# Mutating a minibinder against bacterial ferritin

The starting design is a 64-residue minibinder with two helices, set against bacterial ferritin, an iron-storage protein.

Target sequence: MLVSENIIEAINEQVGKEFEASLQYEAISAHFAAESLPHLSRHFAKQAEEEREHAHRFMRFVIDAGGRVKIPGIAAPQCSFESAREAVRLSLEREIAVTSLINRIVDLALKENDHITNNFLQWFLKEQLEEVSSMDQLLKIVERAGESNLLLVEQLLAEEKEKLLRAKIEDEEEEDEE

Starting binder: SDEEEELTEEEKEAIEEEIDELQDEADELWARAKSETDPEKKQELINEDIEIDIRAFFLKKLIT

The binder's second helix lies across the target's helices, meeting a hydrophobic patch that includes Ile141, Leu156 and Leu157. Both binder helices reach the target's Arg144. All structures and binding effects here are computed, not measured, and may be mistaken.

Each trial mutates the incumbent, the best design so far. Mutations carry forward only when they improve on it.

## Trial 1: R55K and F58Y

In the second helix, Arg55 grazes target Glu160, while Phe58 rests against target Leu157, Glu160, Lys161 and Leu164. Are R55K and F58Y likely to make the binder stickier?

No, binding is likely about unchanged. The tyrosine keeps those contacts and hydrogen-bonds to the target's Leu157 backbone, without evident benefit for the pair.

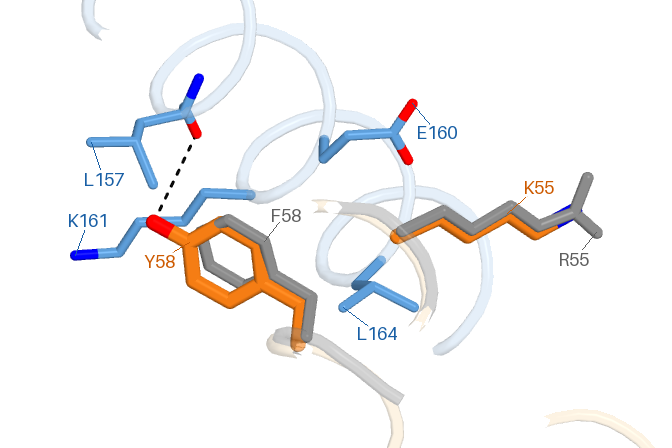
R55K and F58Y by target Leu157, Glu160, Lys161 and Leu164, with old side chains gray, new ones orange and target residues blue. Each close-up shows one of several predicted models, with close polar atoms joined by dashes; only those that persist from model to model count as bonds in the text.

## Trial 2: W30E

Trp30, in the binder's first helix, lies against target Arg144. Would a W30E variant lose grip?

Yes, its predicted grip loosens greatly. The glutamate forms a salt bridge with that arginine, but binder Asp27 loses its own. An added charge apparently cannot replace the broad aromatic face.

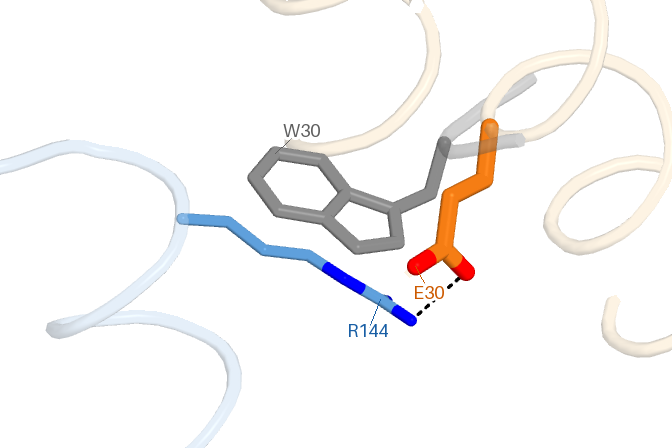
W30E beside target Arg144.

## Trial 3: I54M

Binder Ile54 nestles among target Ile141, Val153, Leu156, Leu157 and Glu160. Is I54M likely to strengthen binding?

No, it is probably neutral. Methionine reaches all of these except Val153, suggesting that a flexible hydrophobic chain can fill much the same space.

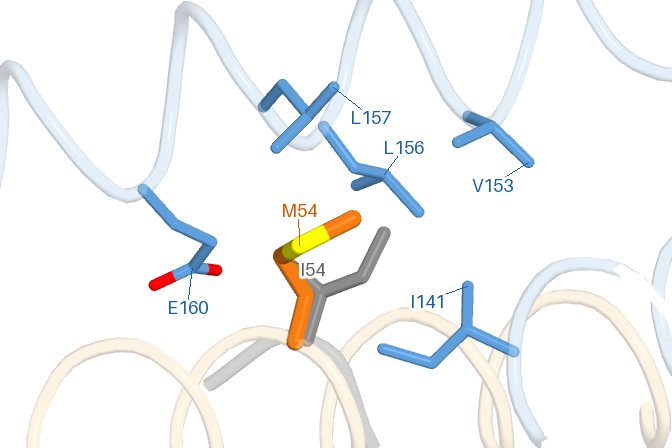
I54M among target Ile141, Val153, Leu156, Leu157 and Glu160.

## Trial 4: D53Y

Binder Asp53 touches target Ile141 and forms a salt bridge with Arg144. Does D53Y damage binding?

It does; predicted binding suffers. Tyrosine spreads over target Gln137, Lys140, Ile141 and Arg144, but the wider contact seems not to repay the lost charge pair.

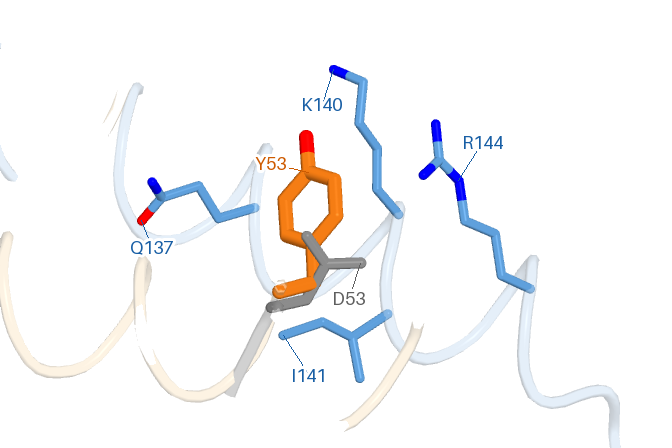
D53Y with target Gln137, Lys140, Ile141 and Arg144.

## Trial 5: I46F

Binder Ile46 only brushes target Arg144. What is the effect of I46F on binding?

Strongly negative, by prediction. Phenylalanine finds no lasting target contact. Farther along, binder Lys61 loses its hydrogen bond to target Ser134, and binder Lys60 meets target Gln137. These shifts hardly explain so large a drop.

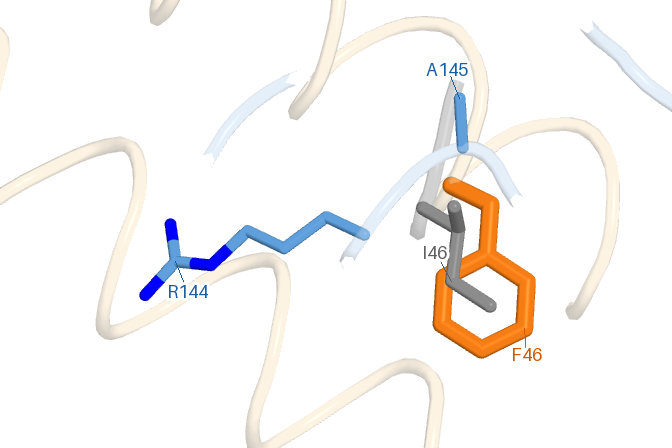
I46F near target Arg144 and Ala145.

## Trial 6: D49E

Binder Asp49 forms a salt bridge with target Arg144. Suppose D49E were introduced: what would happen to binding?

It would probably weaken. Glutamate keeps the bridge and also leans on the arginine, so the contacts show no obvious cause. Perhaps the longer chain fits less comfortably.

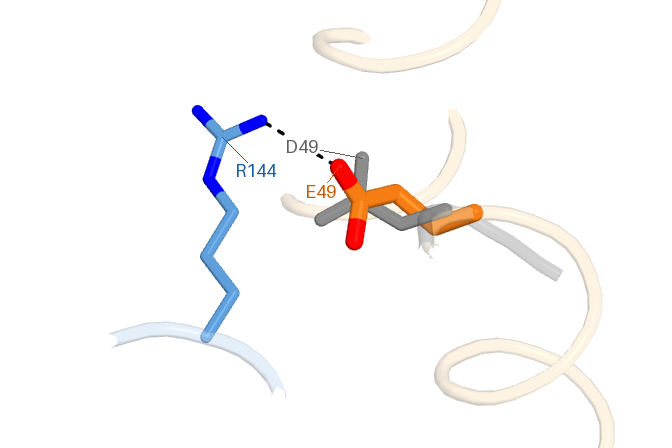
D49E beside target Arg144.

## Trial 7: A26Y and K61N

Binder Ala26 sits just within reach of target Arg144, and binder Lys61 hydrogen-bonds to target Ser134. Are A26Y and K61N likely to make the binder stickier?

No, likely far less sticky. The variant cannot be placed reliably on the target. Tyrosine may crowd the arginine's surroundings, but neither mutation is tested alone.

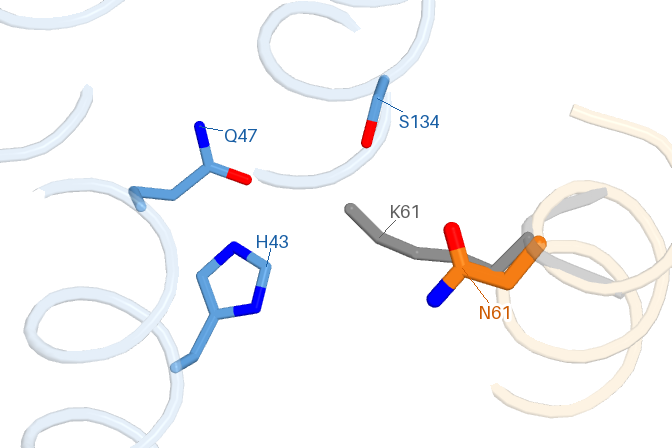
K61N, laid onto the earlier design's pose, near target His43, Gln47 and Ser134.

## Trial 8: E51F and I54Q

Binder Glu51 touches target Leu156 near the like-charged Glu160, while binder Ile54 occupies the hydrophobic patch. Would a variant with E51F and I54Q lose grip?

Yes, its modelled grip loosens sharply, and no dependable binding arrangement emerges. Burying a polar amide in the patch is a plausible cost, though E51F may contribute.

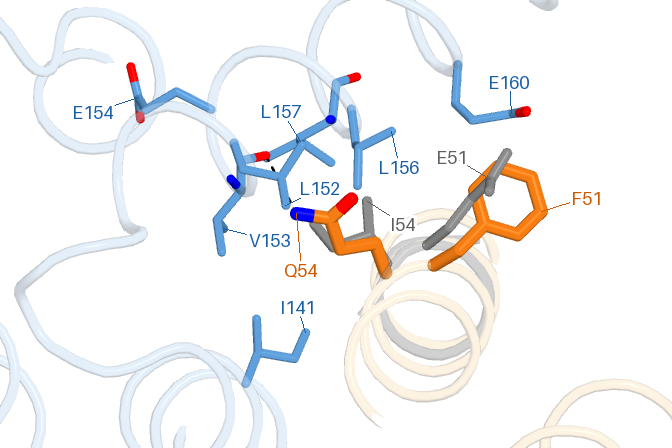
E51F and I54Q with target Ile141, Val153, Leu156, Leu157 and Glu160.

## Trial 9: E4K

Glu4, in the binder's opening loop, forms a salt bridge with target Lys168. Is E4K likely to strengthen binding?

No, it is probably neutral. The lysine holds no stable contact, so the original bridge, presumably exposed to water, seems worth little.

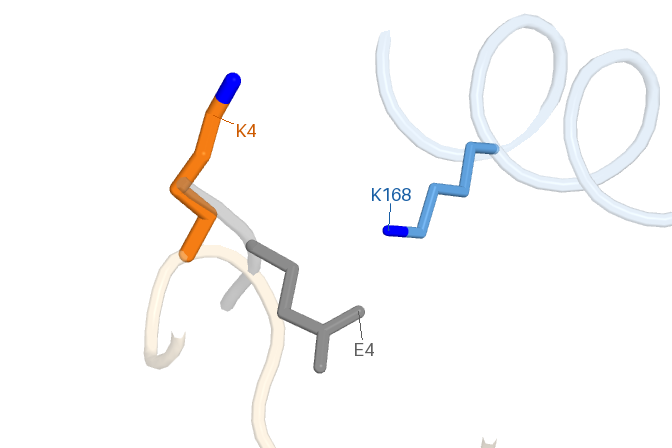
E4K near target Lys168.

## Trial 10: E3L and E4P

Binder Glu3 has no regular target partner, while its neighbor Glu4 pairs with target Lys168. Do E3L and E4P damage binding?

They don't; predicted binding is stable. Neither new residue settles on the target, again suggesting a dispensable bridge.

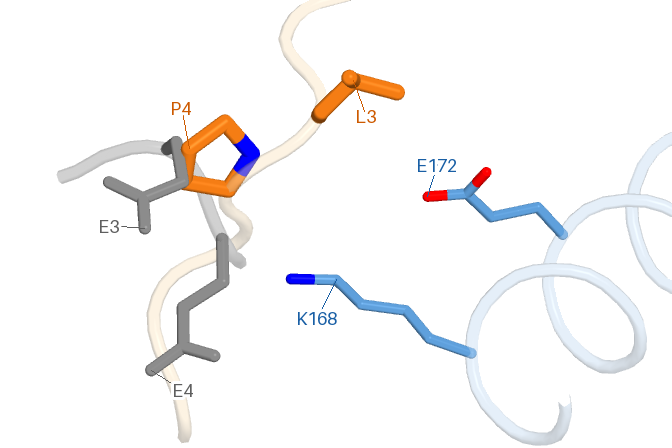
E3L and E4P near target Lys168 and Glu172.

## Trial 11: I50L

Binder Ile50 presses against target Ile141, Arg144, Ala145 and Leu156. What is the predicted effect of I50L?

Positive. This variant becomes the incumbent. Leucine keeps all those contacts but Leu156, and binder Lys61 lets go of target Ser134. The contacts don't explain the gain, though leucine's shape or preference for helices might.

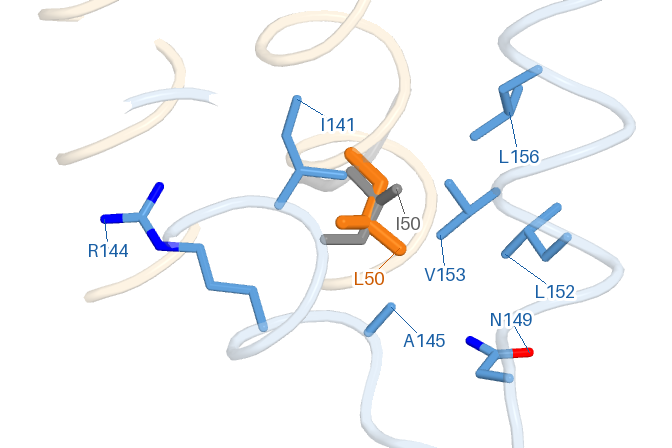
I50L among target Ile141, Arg144, Ala145 and Leu156.

## Trial 12: K61F

Binder Lys61 now hydrogen-bonds to target Gln47. Suppose K61F were introduced: what would happen to binding?

Probably little change at all. Phenylalanine rests on target His43, perhaps an even trade. Binder Gln23, Asp53 and Lys60 also gain contacts with target Gln137.

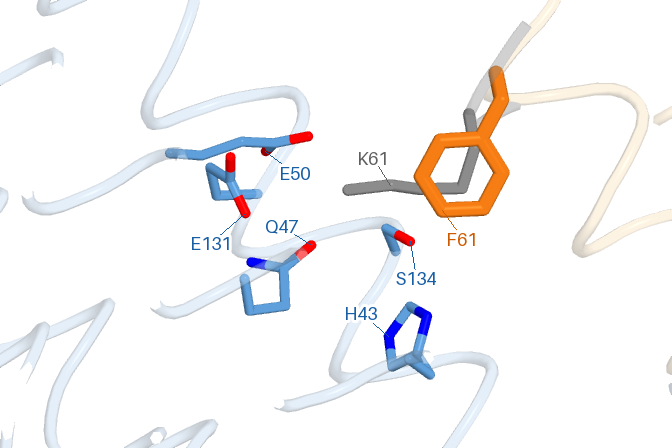
K61F near target His43, Gln47 and Ser134.

## Trial 13: T64Q

The binder's last residue, Thr64, touches target Glu130. Is T64Q likely to make the binder stickier?

Yes, likely stickier, and T64Q is kept. Glutamine retains that contact, while binder Gln23, Asp53 and Lys60 engage target Gln137. The same additions brought no gain with K61F, so the cause is unclear.

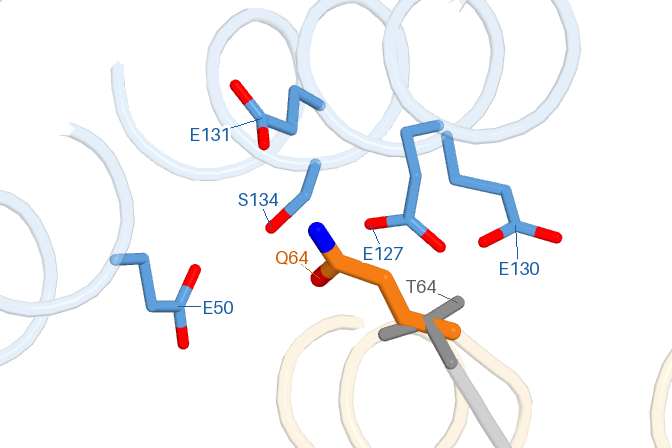
T64Q near target Glu130, Glu131 and Ser134.

## Trial 14: W30F and D49Q

Binder Trp30 covers target Arg144, and binder Asp49 pairs with its charge. Would a variant with W30F and D49Q lose grip?

Yes, its grip is expected to loosen. Both replacements touch the arginine, but position 49 loses its salt bridge and binder Leu50 shifts from target Ile141 to Leu152. Either mutation could be responsible.

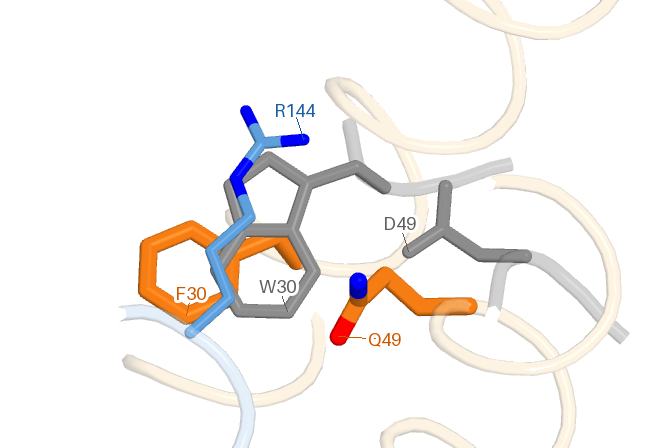
W30F and D49Q around target Arg144.

## Trial 15: W30F

The incumbent still has Trp30 against target Arg144. Does W30F alone damage binding?

It does; computed binding suffers. Phenylalanine still meets the arginine, but binder Gln23 and Asp53 lose hydrogen bonds to target Gln137. Tryptophan's larger, electron-rich ring probably suits the positive charge better.

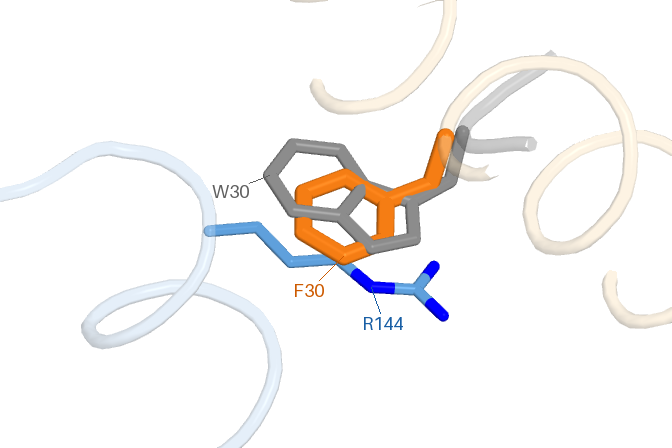
W30F beside target Arg144.

## Trial 16: D2E and F58L

Binder Asp2 has no settled contact, while binder Phe58 lies on target Leu157, Glu160, Lys161 and Leu164. What is the expected effect of D2E with F58L?

Positive. Both join the incumbent. The new glutamate stays free, the leucine keeps all those contacts except Leu164, and binder Glu51 pairs with target Lys163 while nearing the like-charged Glu160. Leucine may fit more easily, but its contribution is not isolated.

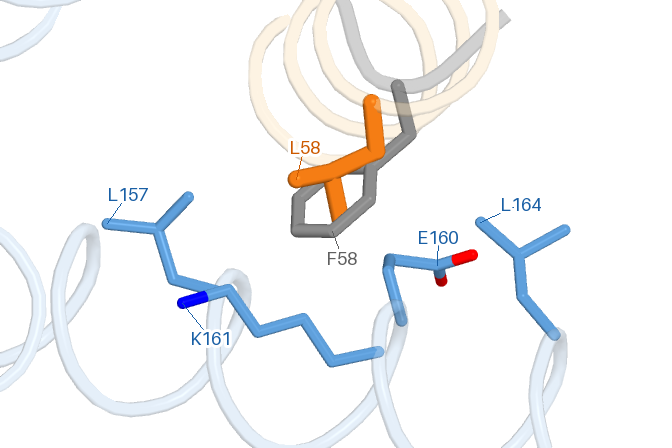
F58L with target Leu157, Glu160, Lys161 and Leu164.

## Trial 17: N47K and K60M

Binder Asn47 touches target Leu152. Binder Lys60 hydrogen-bonds to target Ser133 and lies along Ser134 and Gln137. Suppose N47K and K60M were introduced: what would happen to binding?

It would likely improve, so both are kept. The packing persists without the Ser133 bond, binder Leu58 reaches target Leu164, and binder Gln64 hydrogen-bonds to target Ser134. Methionine may be easier to bury than lysine, though either mutation could supply the gain.

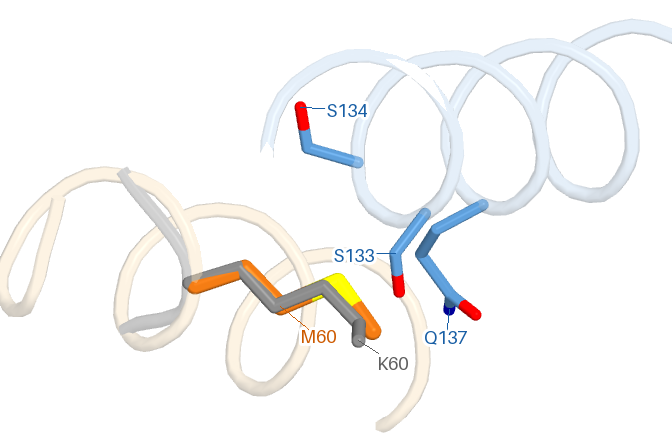
K60M beside target Ser133, Ser134 and Gln137.

## Trial 18: A26Q and I54F

Binder Ala26 skims target Arg144, and binder Ile54 sits in the hydrophobic patch. Are A26Q and I54F likely to make the binder stickier?

No, likely far less sticky. Glutamine hydrogen-bonds to target Gln137 and phenylalanine stays on the patch, but binder Asp27 and Asp53 lose polar links to target Lys140 and Gln137, respectively. Extra bulk at either position may disturb the fit.

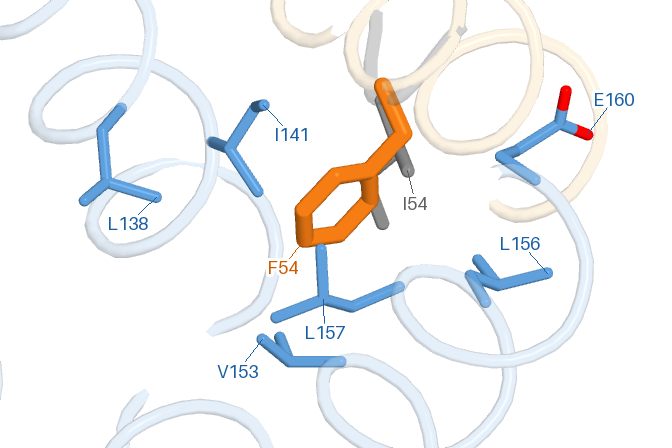
I54F among target Ile141, Val153, Leu156 and Leu157.

## What this target wants from a binder

The best design comes from trial 17 and carries D2E, N47K, I50L, F58L, K60M and T64Q. It is predicted to bind far better than the start, with a confidently modelled interface.

Final binder: SEEEEELTEEEKEAIEEEIDELQDEADELWARAKSETDPEKKQELIKEDLEIDIRAFLLMKLIQ

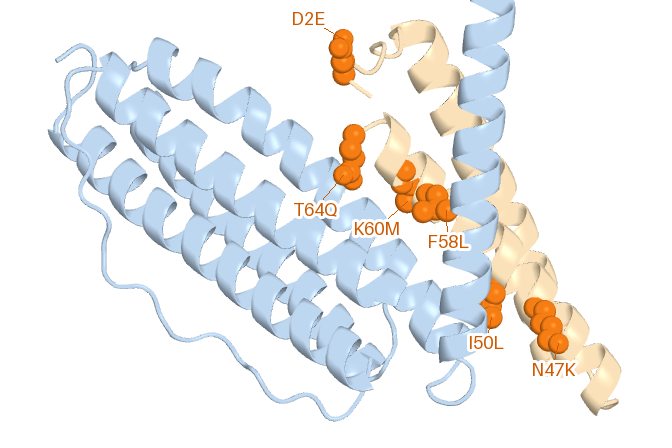
The final complex, with the target pale blue, the binder pale orange and side chains that differ from the start as orange spheres.

The predictions favor surrounding target Arg144 with tryptophan at binder position 30 and short acidic side chains at 49 and 53, joined by binder Asp27.

On the hydrophobic patch and its edge, they favor medium-sized aliphatic side chains: binder Leu50, isoleucine or methionine at 54, and Leu58, tested only alongside D2E. Binder Phe57 packs broadly but is never varied. The favored design also has Gln64 by target Glu130, and the jointly introduced Lys47 and Met60. Binder positions 3 and 4 tolerate change, and 61 accepts phenylalanine.

The predictions argue against shrinking binder Trp30, lengthening Asp49, or putting aromatic rings at 46 or 53. Bulk at 26 and polar or aromatic residues at 54 also look risky, though that evidence comes only from paired mutations.